The binder covered a largely helical face of TsaB, a subunit of the tRNA threonylcarbamoyltransferase complex, where exposed hydrophobic side chains lay among polar loops and charged residues. Every structure and binding effect described here was inferred by computation, and none was measured.

Target sequence: MKLYIDTSNSQNIKIILDEEVFETQSHKNSSQFLLSFIDESLKKKKKKIRDIKSIEVNVGPGSFTGLRVGVSVANILGYELNIPVNGVDIKTKKYLNIKYE

Starting minibinder, 83 residues: MSKEERRRKALKEAIKYLEKALKKSEDGDDAGIIYAVEQGVKKLKKKGYDKGFALLLAQIAKEFLPNKEVADEFIEIVEKILA

The two are predicted to dock like this:
């Protein structure tokens, strides 16, 4: 299953799990909240975090603070799951070097 | 505790300290970023979690520091803590 993360809007979190869109309003730009929302969305699909096989994350343009949240969570998840983030293997090629726009 | 459960706890701990560093970054508080990450690295080491989580936390937070020389020195300190 593919996870897409978009936190480019500081007031909105969007994720996509295998073509299914989940969105929520957020005023916090919180990494812990983003992780919780991913967990809740997986639960609604009756899937587990281990079912994620790749991650894509929006790197910009957008809210600098919001982009940092999404990118940072994507990197940590990619490392934990040993899966690529934006096509980069985190364990063998270090962390994702993200250019904010 | 299962292997999966332990890895999940390591991830949650790393995200907790990452959030502290992100908040300090919003305030332009470079010393606060460094302090939050050092506490996170020490905690992850004390708990015996995979060293890679602590290194990744530090590498992510390094990008929040505007001064390249400060950022490089910060990484050297983290590597010494983990040695």
């Amino acid at each position: 299953m593919k996870l897409y993360i978009d936190t480019s809007n500081s007031q909105n979190i969007k994720i996509i799990l295998d073509e299914e869109v989940f969105e929520t309003q957020s005023h916090k730009n919180s990494s812990q909240f983003l992780l919780s929302f991913i967990d809740e969305s997986l639960k609604k699909k009756k899937k587990k975090i281990r079912d994620i096989k790749s991650i894509e994350v929006n790197v910009g343009p957008g809210s600098f603070t919001g982009l940092r949240v999404g990118v940072s969570v994507a990197n940590i998840l990619g490392y934990e799951l040993n899966i690529p983030v934006n096509g980069v293997d985190i364990k063998t090629k270090k962390y994702l070097n993200i250019k904010y726009e | 505790m299962s292997k999966e459960e332990r890895r999940r706890k390591a991830l949650k701990e790393a995200i907790k300290y990452l959030e502290k560093a992100l908040k300090k970054s919003e305030d332009g508080d470079d010393a606060g970023i460094i302090y939050a990450v050092e506490q996170g690295v020490k905690k992850l080491k004390k708990k015996g979690y995979d060293k890679g989580f602590a290194l990744l936390l530090a590498q992510i937070a390094k990008e929040f520091l505007p001064n390249k020389e400060v950022a490089d020195e910060f990484i050297e300190i983290v590597e010494k803590i983990l040695a």

The binder's first and third helices formed most of the interface. A script chose the mutations, all in the binder, and each design was made from and compared with the running best.

## Design 1: Q59E/F64V

In the third helix, Q59 lay against the target's Y95 and F64 against its R68. Mutating both gave a predicted loss. E59 stayed on Y95, but V64 only grazed the target's N97, and the binder shifted. Valine may have been too short to reach R68, though the new charge could also have mattered.

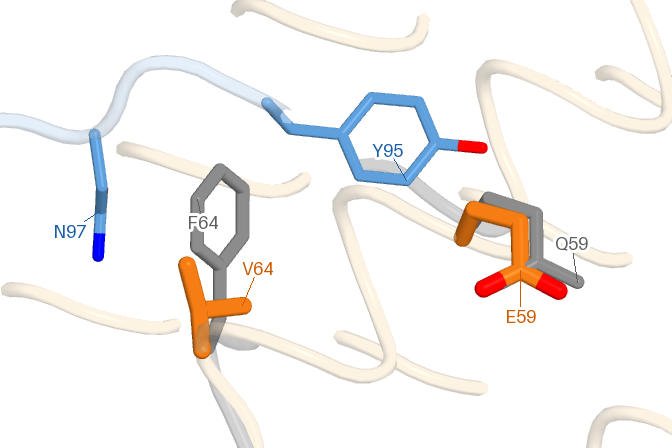
Q59E/F64V near target Y95 and N97, with the old binder laid onto the new pose (old side chains gray, new ones orange, target residues blue). Throughout, dashed lines are the polar contacts of just the one model drawn; only those that persist from model to model count as bonds in the text.

## Design 2: K16R/D50K

K16, in the first helix, brushed the target's Q32, while the loop residue D50 hydrogen-bonded to its Y79. This design was predicted to bind more weakly. Neither new residue held a steady contact, and losing the aspartate's hydrogen bond was a plausible cause.

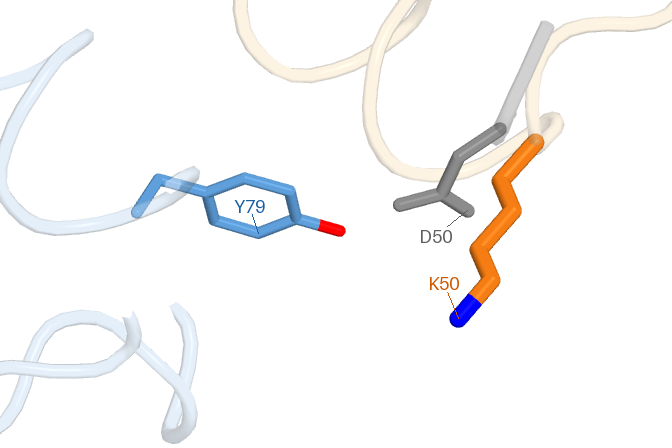
D50K and target Y79.

## Design 3: I15L

I15, midway along the first helix, nestled against target residues S31, Q32, V73 and I76. Leucine brought a predicted loss. It reached the target's L35 but left Q32, as did the hydrogen bonds from binder E19. Isoleucine's branching probably fitted this spot better.

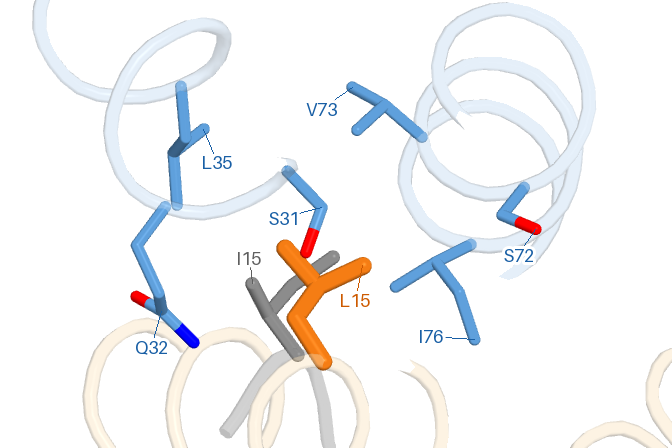
I15L among target S31, Q32, L35, V73 and I76.

## Design 4: E19K/G52F

E19 hydrogen-bonded to the target's S30, S31 and Q32, and G52, in the third helix, hardly met its Y79. The predicted loss was large, and the binder could not be placed reliably. Lysine cannot accept hydrogen bonds as glutamate does, but the added bulk at 52 may also have interfered.

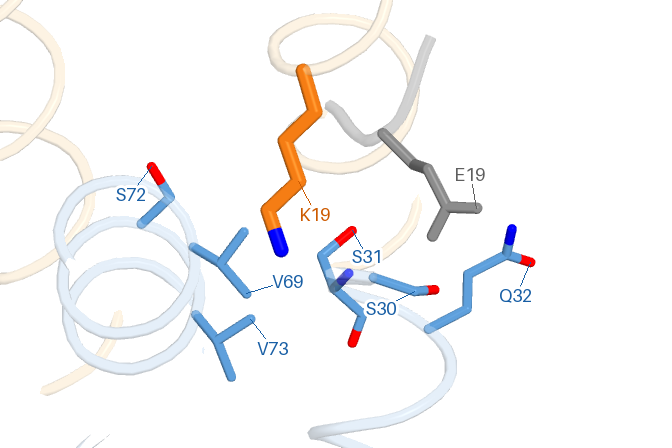
E19K near target S30, S31 and Q32, with the variant laid onto the earlier pose.

## Design 5: F53L

F53, in the third helix, rested on the target's Y79 and E80. With leucine, the binder was predicted to bind much more tightly and became the running best. L53 kept both contacts and added a backbone hydrogen bond to Y79, while binder I15 reached target L35. The smaller side chain may have let both helices seat better.

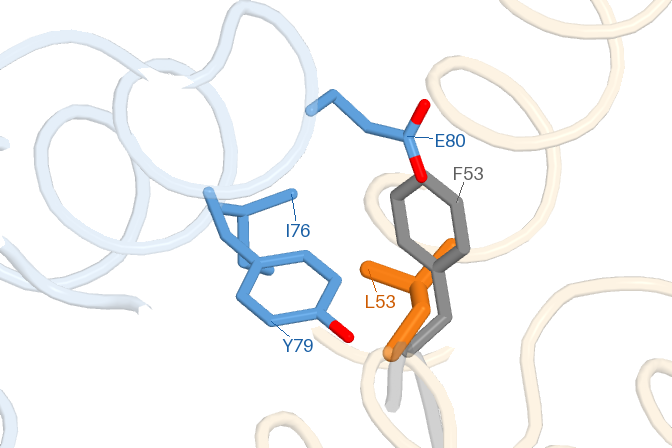
F53L beside target I76, Y79 and E80.

## Design 6: I60K/E63M

On the third helix, I60 touched the target's S72 and I76, and E63 hydrogen-bonded to its Y95. A large predicted loss followed, with no trustworthy bound structure. Putting a charge against I76 or removing the glutamate's hydrogen bond could each have been responsible.

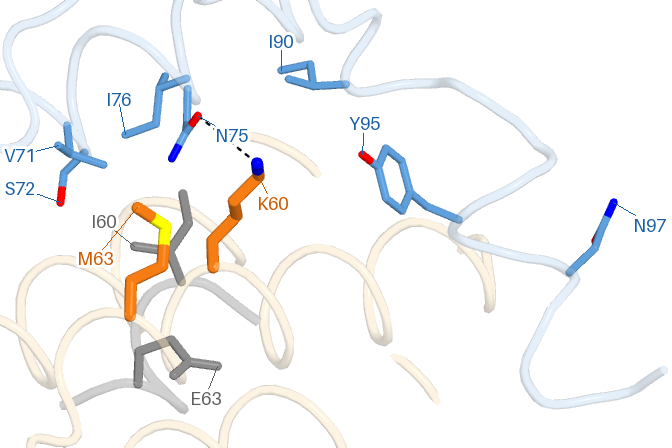
I60K/E63M near target S72, I76, Y95 and N97.

## Design 7: E19R/F64Y

E19 was bonded to the target's S30–Q32 stretch, and F64 leaned on its R68. The design was predicted to bind far more weakly, and its position on the target was uncertain. A second failure with a positive charge at 19 suggested a need for glutamate, though neither test changed that residue alone.

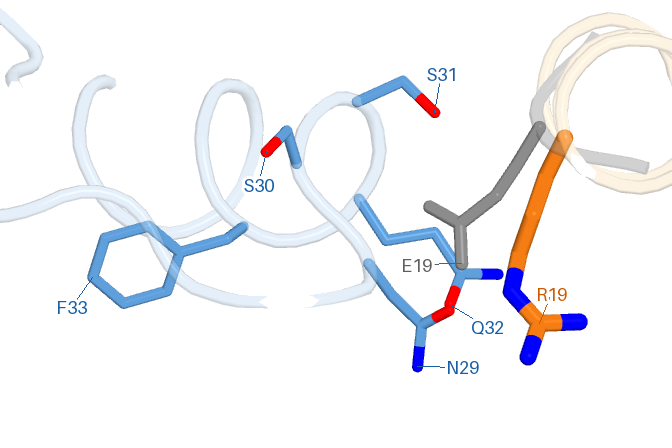
E19R near target S30, S31 and Q32.

## Design 8: Q59N/I60L

Q59 sat on the target's Y95, and I60 on its S72 and I76. The pair produced a predicted gain and joined F53L in the running best. N59 added a hydrogen bond to the backbone of target T92, and L60 touched N75, I76 and Y95. Binder L55 and L56 also reached T92, so together the mutations probably drew the third helix toward that loop.

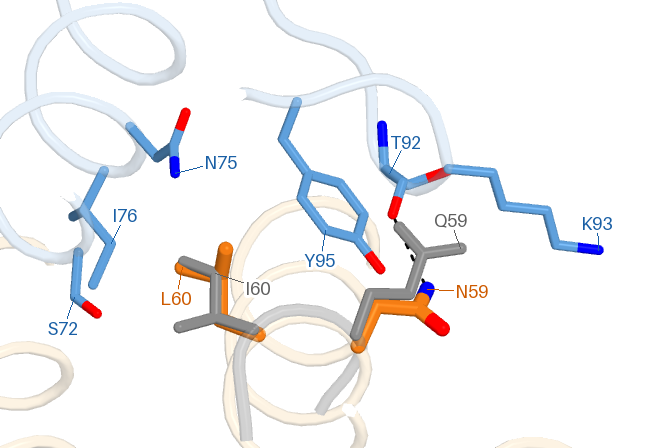
Q59N/I60L with target N75, I76, T92 and Y95.

## Design 9: E26A/F64W

E26, late in the first helix, hydrogen-bonded to the target's N29, and F64 lay on its R68. This design was predicted to bind more tightly, so both mutations were carried forward. A26 made only glancing contacts, while W64 stayed on R68. The broader ring may have covered the arginine better, but the mutations' separate shares were unknown.

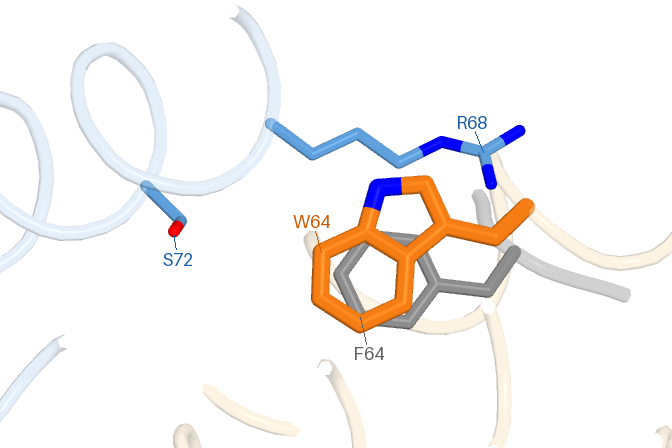
F64W with target R68 and S72.

## Design 10: L18F/W64N

L18, in the first helix, contacted the target's S31, S72 and I76, while W64 covered its R68. The result was a large predicted loss. F18 reached toward target N75 and Y95, N64 left R68 to hydrogen-bond with Y95, and the binder moved. Extra bulk at 18, the missing ring at 64, or both may have unseated it.

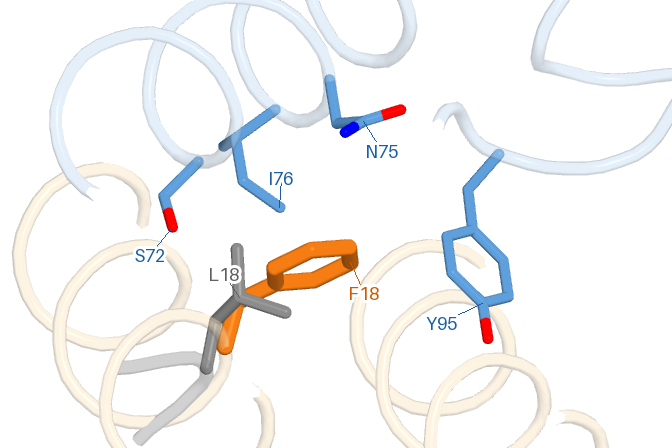
L18F near target S72, N75, I76 and Y95, with the old binder laid onto the new pose.

## Design 11: L11Q/L55M

L11, in the first helix, met the target's L35, L77 and E80, and L55, in the third, met its T92. Predicted binding weakened. M55 kept its contact, whereas Q11 lost L35. A polar amide probably suited this leucine patch poorly, although it was not tested alone.

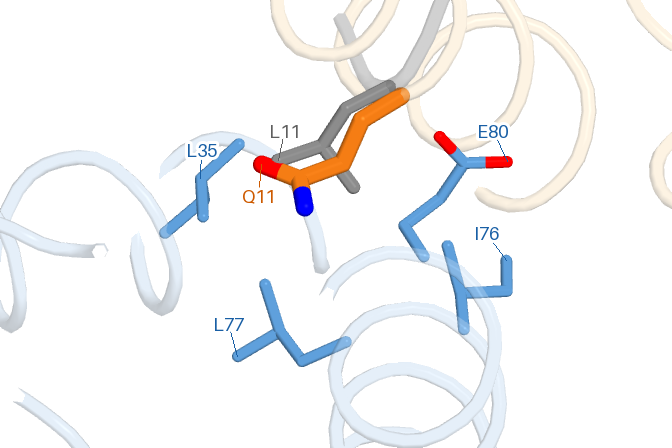
L11Q among target L35, I76, L77 and E80.

## Design 12: R7K/K16Y

In the first helix, R7 skimmed the target's E80 and K16 rested on its Q32. Predicted binding was essentially unchanged, and the running best stayed. K7 hydrogen-bonded to the E80 backbone, while Y16 drew back from Q32. These positions may have been tolerant, or the effects may have cancelled.

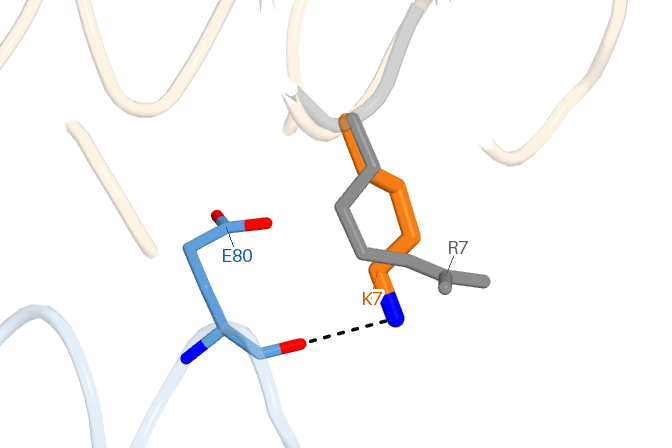
R7K beside target E80.

## Design 13: L53F

L53 lay against the target's Y79 and E80. Restoring phenylalanine caused a large predicted loss. The ring also touched target I76, but binder L56 lost target I90 and binder K16 lost Q32. As in design 5, the bulkier residue seemed to disturb packing elsewhere.

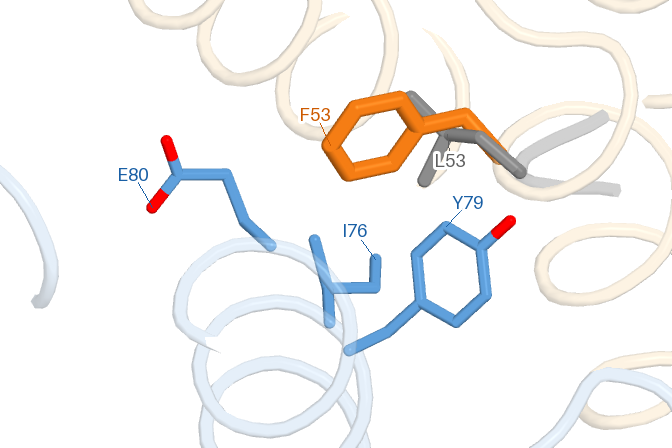
L53F beside target I76, Y79 and E80.

## Design 14: W64Y

W64 rested on the target's R68. With tyrosine, the binder was predicted to bind much more weakly. Y64 kept R68 and even hydrogen-bonded to target S72, so the contacts did not explain the drop. Tryptophan's larger surface may have mattered more than the extra bond.

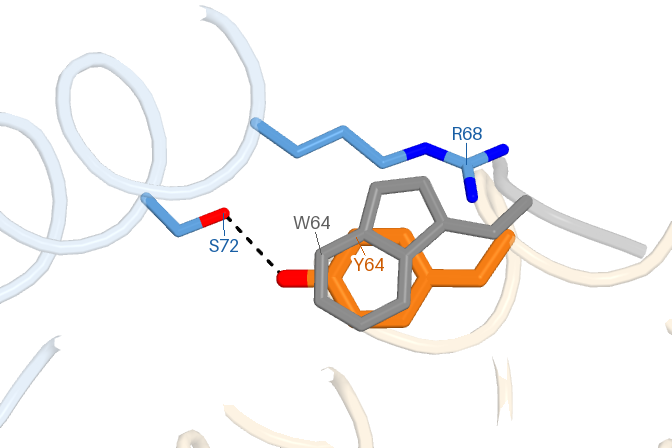
W64Y with target R68 and S72.

## Design 15: I15K

I15 was surrounded by the target's S31, Q32, L35, V73 and I76. Lysine led to a large predicted loss. It formed a salt bridge with target E80 as the binder shifted, and binder L11 came off L35 and L77. The charge likely could not sit in the hydrophobic site that isoleucine had filled.

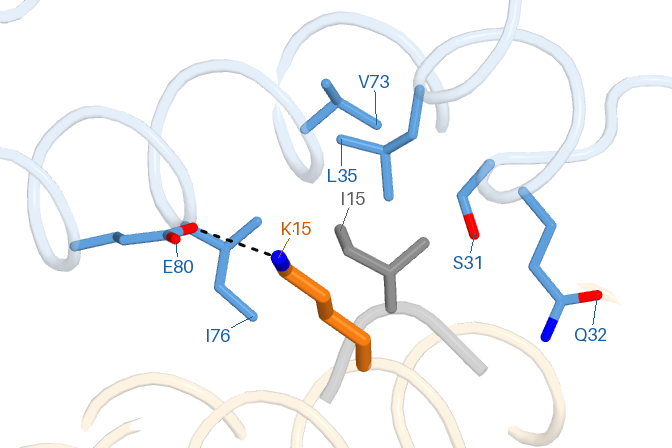
I15K with target L35, V73, I76 and E80.

## Design 16: K23T/N59G

K23, in the first helix, grazed the target's K28 and N29, while N59 engaged its T92 and Y95. Here the predicted binding was weaker. T23 remained marginal, and G59 kept only a backbone hydrogen bond to Y95. Losing asparagine's contacts and introducing a residue that destabilizes helices was the likelier explanation.

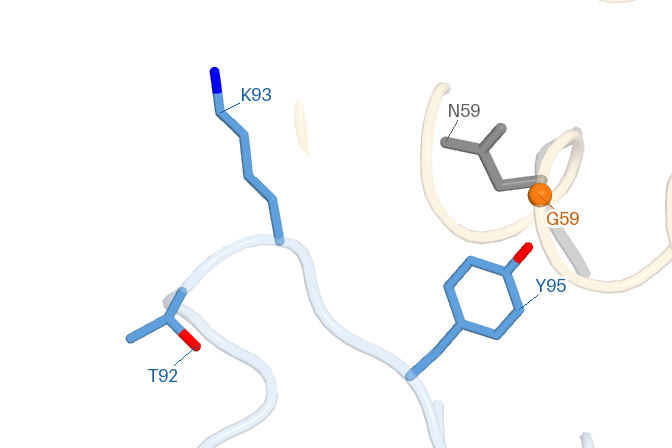
N59G near target T92, K93 and Y95.

## Design 17: E4Y/E63Y

E4, near the binder's N-terminus, formed a salt bridge with the target's R50, and E63 hydrogen-bonded to its Y95. The two tyrosines gave a large predicted loss. Y4 lay on target I49 and R50, and Y63 on N97. That packing apparently could not replace the glutamates' polar interactions.

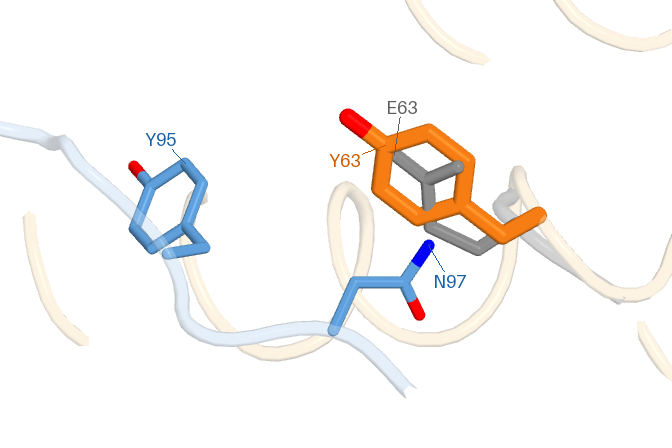
E63Y near target Y95 and N97.

## Design 18: A26V/L56R

A26 lightly touched the target's N29 and T65, while L56, in the third helix, fitted among its I76, Y79, I90, T92 and Y95. The design was predicted to bind far more weakly. V26 remained peripheral. R56 hydrogen-bonded to the backbone of target I90 and K94 but packed only against I76, probably a poor exchange for leucine's hydrophobic fit.

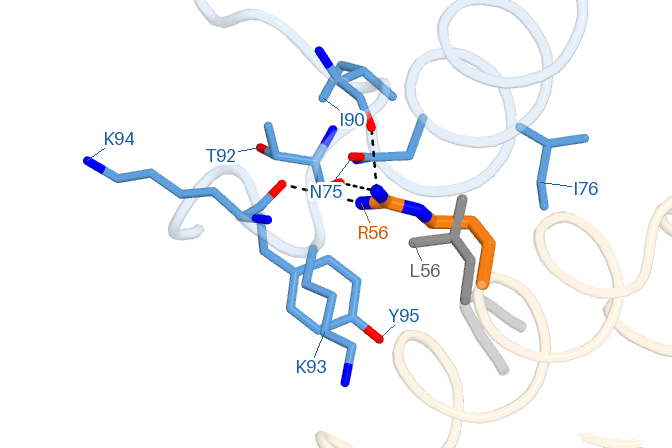
L56R among target I76, I90, T92, K94 and Y95.

## What the predictions favored

Design 9 was the best overall, carrying E26A/F53L/Q59N/I60L/F64W. It was predicted to bind much more tightly than the starting binder, with a confidently modelled interface.

Final sequence: MSKEERRRKALKEAIKYLEKALKKSADGDDAGIIYAVEQGVKKLKKKGYDKGLALLLANLAKEWLPNKEVADEFIEIVEKILA

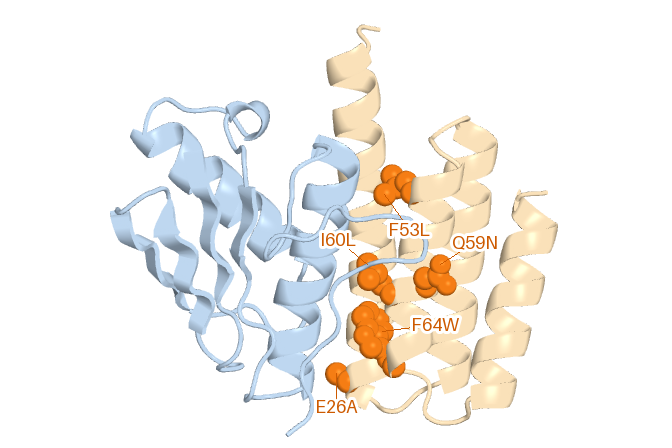
The final complex, with the target pale blue, the binder pale orange and the side chains that differ from the start as orange spheres.

The predictions favored aliphatic binder residues over the target's L35, V73, I76, L77 and Y79: isoleucine at 15 and leucine at 11, 18, 53, 56 and 60. Tryptophan at 64 suited the target's R68. Around this core, they favored binder E19 against target S30–Q32, N59 and E63 against the T92–Y95 loop, D50 against Y79 and E4 against R50.

Single mutations argued most clearly against phenylalanine at 53, tyrosine at 64, and leucine or lysine at 15. Paired mutations, with less certainty, argued against polar or charged residues in the core, a ring at 18, small residues at 64 and a positive charge at 19. New hydrogen bonds and salt bridges did not rescue predicted binding when they came at the cost of hydrophobic fit.